# Tuning a minibinder against a VWFA domain

The target is a VWFA domain-containing protein from the Terrabacteria group.

Target sequence: MDNLEPKGNILPIYFVADESGSMGPDIDHLNQGLMSLLEEIQLQPFAASNVRFSIIGFDEEARLYLTNADLRYIDTMPTLVARTTTYFSTAFELLTLQIPDDIAALKAEGYRVNRPAVFLLTDGYPMPDDPWQQALQALMALPGHPNILAFGIGDADPATIAEMASRQNFAFKAAEGADTGKMLAEFMSSLTQSVISSGSAVANGQPQLLPEIPDDFLSIDVDEV

Starting binder: DDDDDEEELEELEEQLQRLVQFYADQERELEEEEDEDDSSGGGGDDDDDRERRRQRRRWIAVIRYIVFEAFYNQIMNDIEFVRRRRQRRQQ

Backbone model:
Amino acid sequence: MDNLEPKGNILPIYFVADESGSMGPDIDHLNQGLMSLLEEIQLQPFAASNVRFSIIGFDEEARLYLTNADLRYIDTMPTLVARTTTYFSTAFELLTLQIPDDIAALKAEGYRVNRPAVFLLTDGYPMPDDPWQQALQALMALPGHPNILAFGIGDADPATIAEMASRQNFAFKAAEGADTGKMLAEFMSSLTQSVISSGSAVANGQPQLLPEIPDDFLSIDVDEV
Amino acid sequence: DDDDDEEELEELEEQLQRLVQFYADQERELEEEEDEDDSSGGGGDDDDDRERRRQRRRWIAVIRYIVFEAFYNQIMNDIEFVRRRRQRRQQ
């Protein structure tokens, strides 16, 4: 056991997008952002080696468009499509099944796995018969439960968004009338650049005068699932 | 070997310092943007634009922290692994 060198750590990232009918224009902007992410990651393969991407769309059912993907080796992104209505429980149920399998597969390849990150995008309210709170509770009970960033646009219910986020400061609600396409592009660009730049800083930074590491960084525990 | 372990720890510590400095620089960047918005003043539609930029900075900060935490955990986990291997070899 101790004789094997670990391959490093992987951050699993799950884009979970509401595919309800009202999401039509927002889905198009998300699709454009996903294409841009693919293009940028492929230009920076060192940084891309530390992340894996999954794409889930949901309406009355959840669909896994991309699973645990290393974007260095795929040719195109899938295309999400606006569909019918919003049942969050379907997305949470799919994540509950998929996350443990993805973590197990990565560990079998010799990786250590960081706590997954879920980026949830929606413009809707839960249907009255949607058992989403129970499904969310089951998801968050997993040993490998994700961090959930919840983005509400349009008519999304702020209280629902706040409950779905894994921490209070991970809930975001766009103002009515906000340019959702610009917001999604900035979101995707920030994620892309954070991954690329953090990988580059680790590999290629020039030494400067050694700064004092702030005390709050020294308290960060290893969060491995 | 012990010499290999010590060299590996030095490299990992340098990686950690570069990552932490990079993240601190990114935080300073957002703080400078916030200060510029607070000092520019305005009314009416400018307040709506300022709120939109504030929400954007908030998103960016959280995304950057999650990615930073993943890389930080990677390096710290590697340091702990090498330290445990080194301790076993010294026994």
């Amino acid at each position: 056991m101790d004789n094997l060198e670990p391959k490093g750590n992987i951050l699993p990232i799950y884009f979970v997008a509401d595919e309800s009918g009202s999401m039509g224009p927002d889905i198009d902007h998300l699709n454009q952002g996903l294409m841009s992410l693919l293009e940028e990651i492929q230009l920076q393969p060192f940084a891309a080696s530390n992340v894996r991407f999954s794409i889930i769309g949901f309406d009355e059912e959840a669909r896994l468009y991309l699973t645990n993907a290393d974007l260095r080796y795929i040719d195109t992104m899938p295309t999400l499509v606006a569909r019918t209505t919003t049942y969050f429980s379907t997305a949470f149920e799919l994540l509950t099944l998929q996350i443990p399998d993805d973590i197990a597969a990565l560990k079998a390849e010799g990786y250590r796995v960081n706590r997954p990150a879920v980026f949830l995008l929606t413009d809707g309210y839960p249907m009255p018969d949607d058992p989403w709170q129970q499904a969310l509770q089951a998801l968050m009970a997993l040993p490998g439960h994700p961090n959930i960033l919840a983005f509400g646009i349009g008519d999304a219910d702020p209280a629902t968004i706040a409950e779905m986020a894994s921490r209070q400061n991970f809930a975001f609600k766009a103002a009515e009338g906000a340019d959702t396409g610009k917001m999604l592009a900035e979101f995707m660009s920030s994620l892309t650049q954070s991954v690329i730049s953090s990988g580059s800083a680790v590999a290629n930074g020039q030494p400067q005068l050694l700064p004092e590491i702030p005390d709050d960084f020294l308290s960060i525990d290893v969060d491995e699932v | 070997d012990d010499d290999d372990d010590e060299e590996e720890l030095e490299e990992l510590e340098e990686q950690l310092q570069r990552l932490v400095q990079f993240y601190a620089d990114q935080e300073r960047e957002l703080e400078e943007e916030e200060d510029e918005d607070d000092s520019s003043g305005g009314g009416g539609d400018d307040d709506d634009d300022r709120e939109r930029r504030r929400q954007r900075r908030r998103w960016i900060a959280v995304i950057r922290y999650i990615v930073f935490e993943a890389f930080y955990n990677q390096i710290m986990n590697d340091i702990e692994f090498v330290r445990r291997r080194r301790q076993r070899r010294q026994q």

All structures and binding outcomes here are computed, and none has been measured.

## Around the target's Asn50, Phe172 and Phe217

Q: Round 1 mutates the binder with Gln21→Pro and Gln74→Lys. Gln21, in helix 1, grazes target Pro211; Gln74, in helix 2, lies against target Asn9 and hydrogen-bonds to Asn50. Would you keep this variant?

A: Drop it; predicted binding falls sharply, with no reliable pose. Proline may disrupt the helix, and lysine's side chain cannot accept hydrogen bonds as glutamine's does. Either could be responsible.

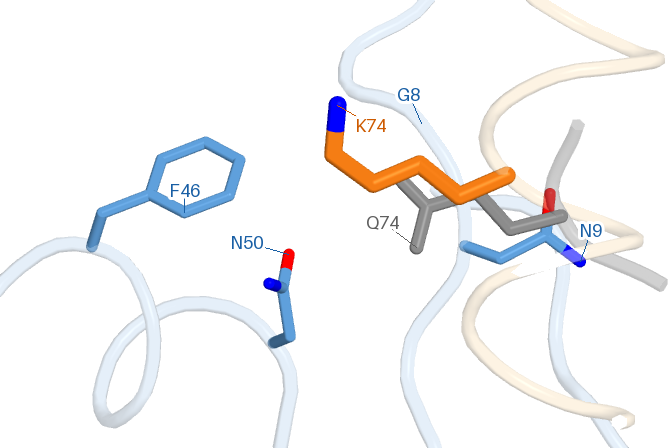
Gln74→Lys near target Asn9 and Asn50, with the old side chain gray, the new one orange and target residues blue. These views use one predicted model apiece and draw its polar contacts as dashes; the description keeps to bonds found in a majority of the models.

Q: Binder Arg58 hydrogen-bonds to the backbone of target Ala171 and rests on Phe172. What would you anticipate from Arg58→His in round 2?

A: Essentially no predicted change, so the starting design remains the incumbent. Histidine keeps Phe172 and bonds to Asn169's backbone instead, apparently an even trade.

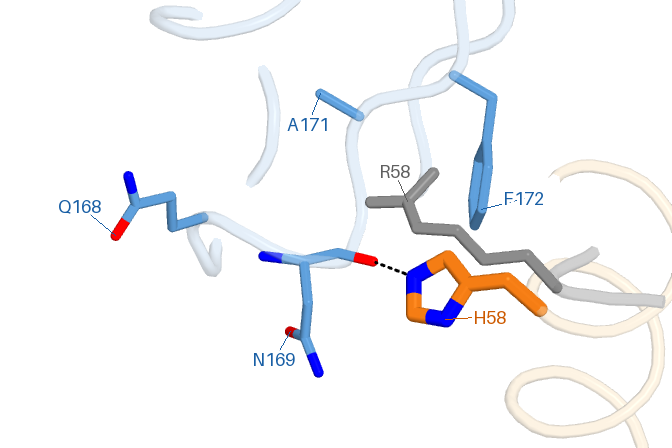
Arg58→His beside target Asn169, Ala171 and Phe172.

Q: Binder Ala70 sits against target Leu11 and Asn114, and Tyr72 bonds to the backbone of target Phe217. Does round 3, Ala70→Glu with Tyr72→Leu, improve recognition?

A: No, modelled recognition is much worse, and the pose is uncertain. Glutamate may force charge against a hydrophobic residue, while leucine lacks tyrosine's bonding hydroxyl.

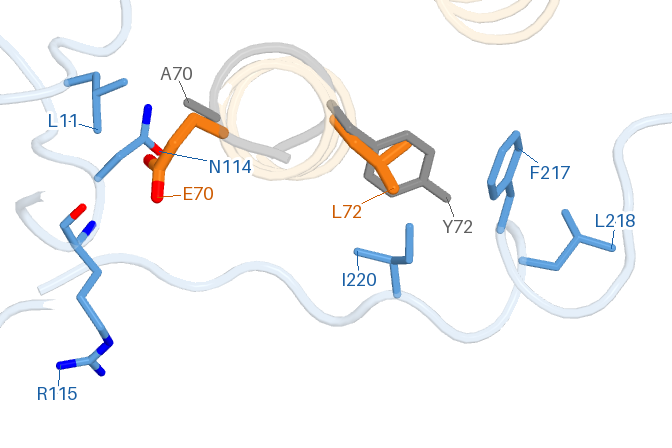
Ala70→Glu and Tyr72→Leu, laid onto the incumbent's pose near target Leu11, Asn114 and Phe217.

Q: Round 4 brings Arg18→Gln, Val20→Thr and Ile75→Tyr. Arg18 bonds to target Val202's backbone, Val20 touches target Ile213 and Phe217, and Ile75 touches Val202. What happens to binding?

A: It is predicted to deteriorate, and no dependable pose emerges. Adding hydroxyls at two hydrophobic contacts could be costly, though no mutation is isolated.

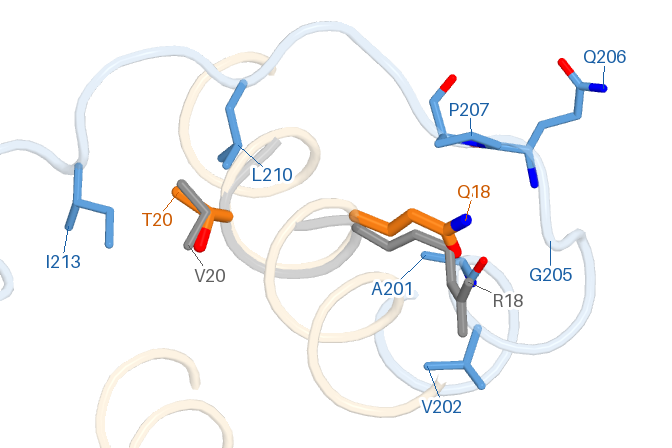
Arg18→Gln and Val20→Thr near target Val202, Gly205 and Ile213.

Q: Binder Val62 meets target Leu149, Phe170 and Phe172; Phe68 meets Phe217; Phe71 meets Asn50, Ser198 and Gly199. Would binding suffer under round 5's Val62→Met, Phe68→Leu and Phe71→Leu?

A: Yes, severely in the prediction, which finds no convincing placement. All three remain hydrophobic, so shape probably matters too.

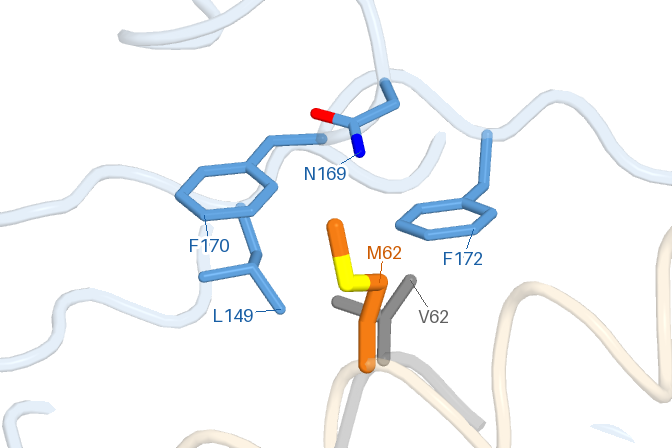
Val62→Met among target Leu149, Phe170 and Phe172.

## Around the target's Met183, Ser190 and Asp223

Q: Round 6 makes Glu10→Arg in helix 1 and Arg52→Phe in helix 2. Neither original residue holds a steady target contact. Keep or drop?

A: Keep it; predicted binding improves, and this becomes the incumbent. Phe52 settles on target Met183, plausibly extending the hydrophobic interface. Arg10 makes no lasting contact, but its share cannot be separated.

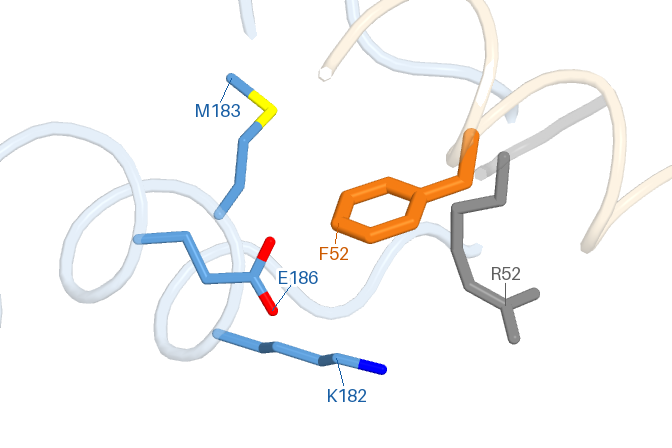
Arg52→Phe beside target Lys182, Met183 and Glu186.

Q: Binder Ile60 brushes target Ser190, and Phe81 lies along the target loop from Asn3 to Pro6. What do you expect from Ile60→His and Phe81→Trp in round 7?

A: A predicted decline. His60 gains a hydrogen bond to Ser190, and Trp81 gains one to Leu4's backbone while losing Asn3. The new bonds may not repay the cost of taking polar groups out of water.

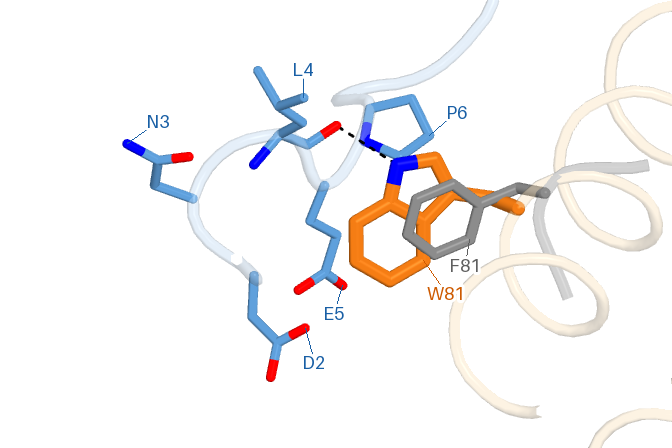
Phe81→Trp along target Asn3, Leu4, Glu5 and Pro6.

Q: Binder Glu69 sits near target Asp223, another negative charge. Does round 8's Glu69→Asp improve recognition?

A: No; computed recognition is unaffected, and the incumbent stays. Aspartate only skims Asp223 and its neighbors, perhaps changing little because the charge remains.

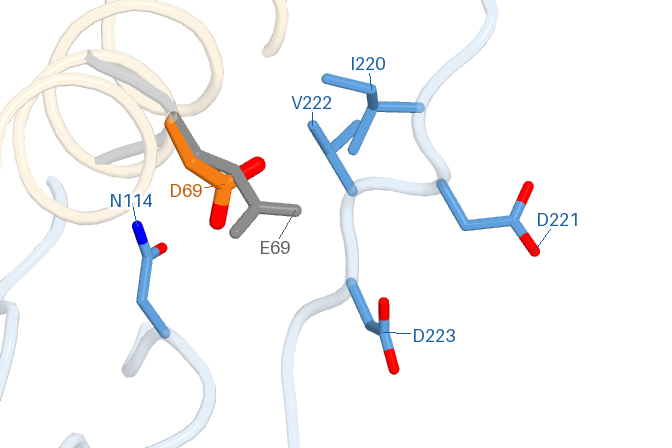
Glu69→Asp near target Asn114, Val222 and Asp223.

Q: Round 9 combines Tyr23→Leu, Tyr72→Trp and Gln74→Leu. Tyr23 rests on target Phe217, Tyr72 bonds to its backbone, and Gln74 touches Gly8 and Asn9 while bonding to Asn50. What happens to binding?

A: It worsens in the model. Leu23 and Trp72 lose steady contact, and Leu74 retains only Gly8. Giving up both hydrogen bonds and some packing likely explains it.

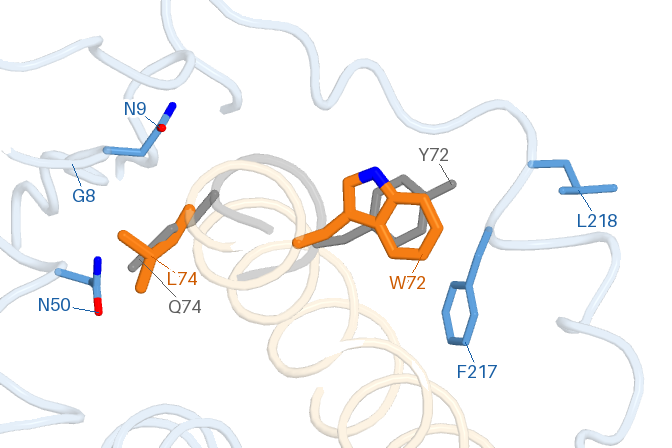
Gln74→Leu and Tyr72→Trp near target Gly8, Asn50 and Phe217.

Q: Binder Val62 contacts target Leu149, Phe170 and Phe172, while Arg64 just reaches Ser194. Would round 10's Val62→Ile and Arg64→Gln hurt binding?

A: No, it is expected to hold steady, and the incumbent stands. Isoleucine keeps Leu149 and Phe170, and Gln64 stays marginal. A similar branched side chain seems tolerable at 62.

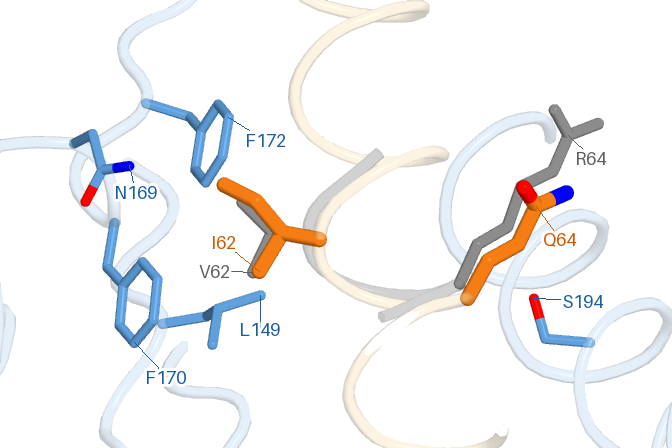
Val62→Ile and Arg64→Gln near target Leu149, Phe170 and Ser194.

Q: Round 11 tries Ile60→Val, Asp78→Ser and Arg83→Gln. Ile60 grazes target Ser190, Asp78 grazes Pro6, and Arg83 has no stable partner. Would you keep it?

A: Yes; predicted binding improves, and all three mutations join the incumbent. Val60 still grazes Ser190, and the other two make no steady contact. The contacts do not explain the gain.

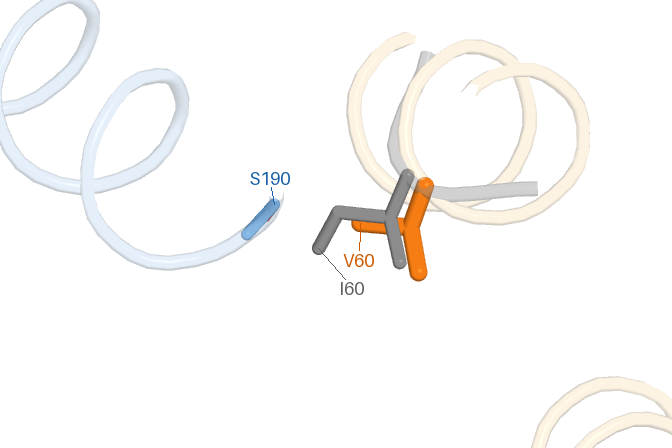
Ile60→Val beside target Ser190.

## Along the target helix from Leu191 to Val202

Q: Binder Arg18 now bonds to the backbone of target Ala201 and Val202. Tyr65 brushes Ile220, and Arg84 forms a salt bridge with Asp2, near the like-charged Arg112. What would you anticipate from round 12's Arg18→Ile, Tyr65→Ile and Arg84→Gln?

A: A modelled decline. Ile18 loses the backbone bonds, Gln84 loses the salt bridge, and Ile65 remains peripheral. The combined polar losses are a plausible cause.

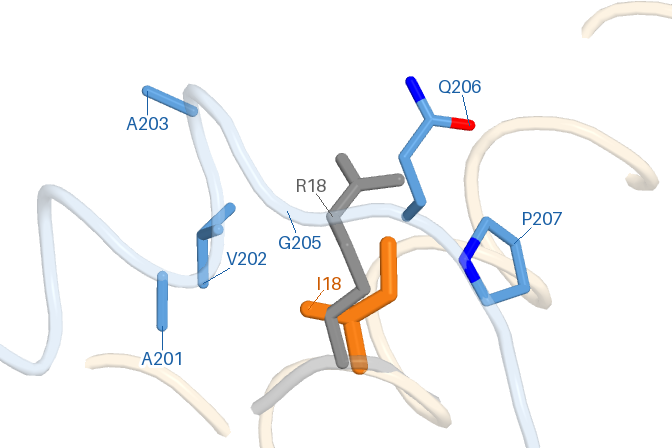
Arg18→Ile near target Ala201, Val202 and Gly205.

Q: Round 13 makes Arg18→Tyr, Val67→Phe and Phe71→Val. Arg18 holds those backbone bonds, Val67 touches target Ser194 and Val195, and Phe71 touches Phe46, Asn50, Ser198 and Gly199. Is recognition better?

A: No; predicted recognition is about level, so the incumbent stays. Phe67 reaches further, to target Leu11, Ile13 and Leu191, while Val71 lies on Ser198, Ala201 and Val202. Growth at 67 may offset shrinkage at 71. Tyr18 loses the backbone bonds, so they appear dispensable here.

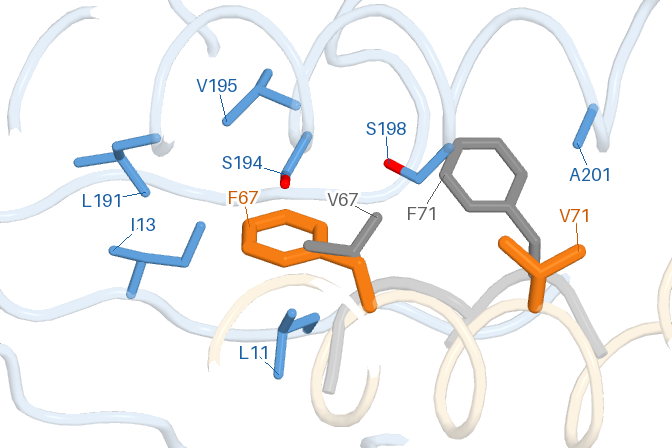
Val67→Phe and Phe71→Val near target Leu11, Val195 and Ser198.

Q: Binder Phe22, in helix 1, lies on target Ser197 and Ala201. What happens with Phe22→Leu alone in round 14?

A: Predicted binding improves, making this the incumbent. Leucine keeps both contacts. Elsewhere, binder Arg18, Phe71 and Tyr72 gain packing on target Ala201, Val202 and Ile220, respectively. The smaller side chain may let the binder sit closer.

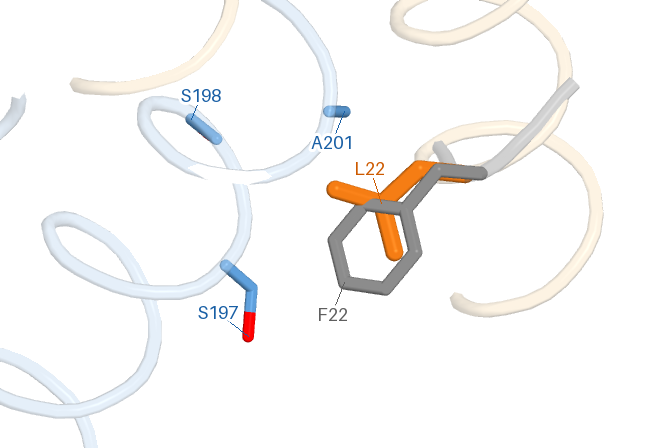
Phe22→Leu against target Ser197 and Ala201.

## Around the target's Leu11

Q: Binder Ile66 and Ala70 both touch target Leu11, and Gln74 bonds to Asn50 and Asn9's backbone. Would binding suffer with round 15's Ile66→Tyr, Ala70→Val and Gln74→Asn?

A: Yes, the model predicts a loss. Tyr66 leaves Leu11 for a broad patch, bonding to target Asn147; Val70 adds Asn114 and Val222; Asn74 bonds to Asn9 and Asn114. Meanwhile helix 1 loses contacts with target Val202, Ile213 and Phe217, suggesting that the added bulk shifts the binder.

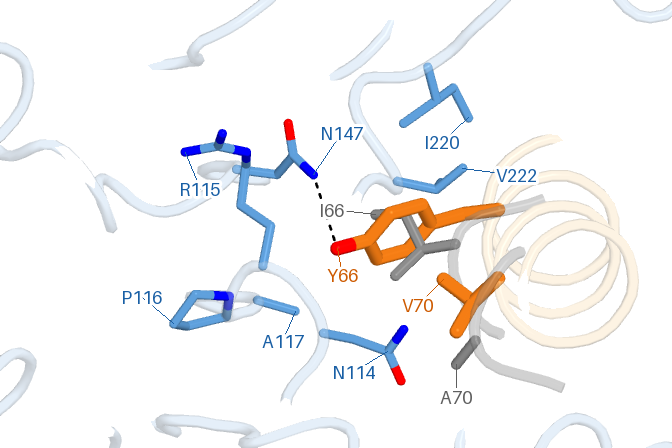
Ile66→Tyr and Ala70→Val near target Asn114, Asn147 and Val222.

Q: Round 16 pairs Arg58→Ile with Val67→Phe. Arg58 bonds to the backbone of target Asn169 and Ala171, and Val67 touches Ser194 and Val195. Keep or drop?

A: Drop it; predicted binding is far worse. Ile58 touches Phe172 but loses the bonds. Phe67 again reaches Leu11, Ile13 and Leu191, while helix 1 loses contacts with Val202 and Ile213. Unlike in round 13, Phe71 is still present, so crowding may contribute alongside the lost bonds.

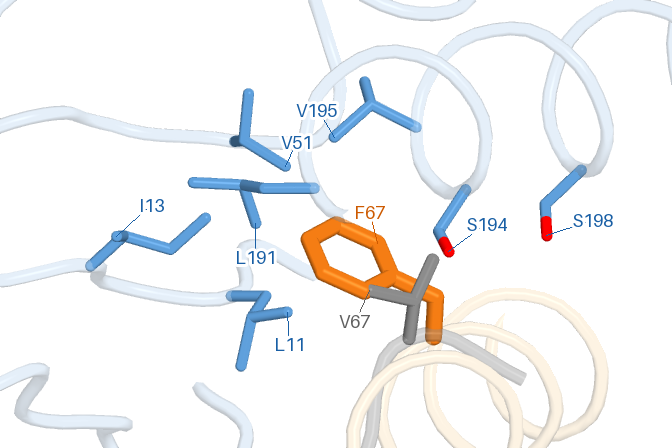
Val67→Phe among target Leu11, Ile13, Leu191 and Val195.

Q: Round 17 makes Ile66→Tyr and Ala70→Val, both at target Leu11, while retaining Gln74. What would you anticipate?

A: A steep predicted decline. Tyr66 again bonds to target Asn147 and Val70 spreads onto Asn114 and Val222, while helix 1 loses contacts with Val202, Leu210 and Ile213. The pair is unfavorable by itself, probably through bulk, and Gln74→Asn apparently softened the loss in round 15.

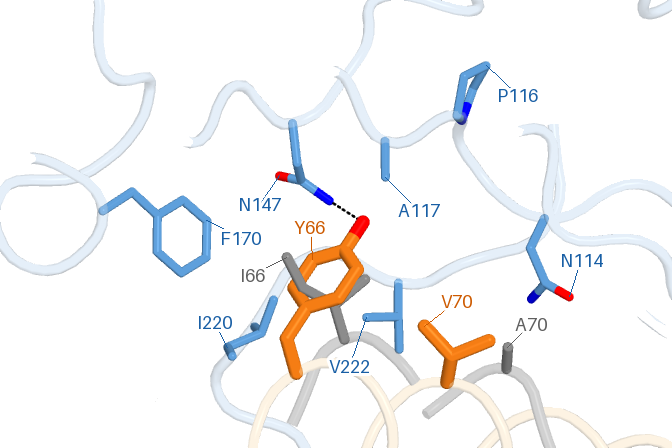
Ile66→Tyr and Ala70→Val near target Asn147, Phe170 and Val222.

## What the target wants

The best design is round 14's, carrying Glu10→Arg, Phe22→Leu, Arg52→Phe, Ile60→Val, Asp78→Ser and Arg83→Gln. Its predicted binding is far better than the starting design's, and its modelled interface is confident.

Final binder: DDDDDEEELRELEEQLQRLVQLYADQERELEEEEDEDDSSGGGGDDDDDREFRRQRRRWVAVIRYIVFEAFYNQIMNSIEFVQRRRQRRQQ

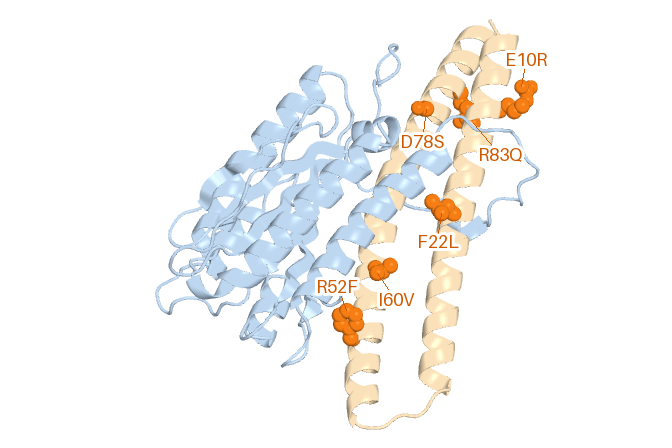
The final complex, with the target pale blue, the binder pale orange and the mutated side chains as orange spheres.

The predictions favor a closely fitted hydrophobic face on binder helix 2. Trp59, Val62 and Ile63 cover target Phe172, Leu149 and Phe187, and Phe52 extends that face to Met183. Ile66 and Ala70 suit Leu11, while Val67 and Phe71 follow the target helix. In helix 1, Leu19 and Val20 meet target Val202 and Phe217, and leucine is preferred to phenylalanine at 22.

They also favor hydrogen-bonding side chains at the edges: arginine or histidine at 58, tyrosine at 72 and glutamine at 74, although the evidence for the last two comes from combined mutations.

The predictions argue against enlarging 66 and 70 together, replacing both aromatics at 68 and 71, or stripping several polar contacts at once. With less certainty, they disfavor proline at 21 and charge at 70. Extra contacts in one place seem a poor bargain when helix 1 loses its own.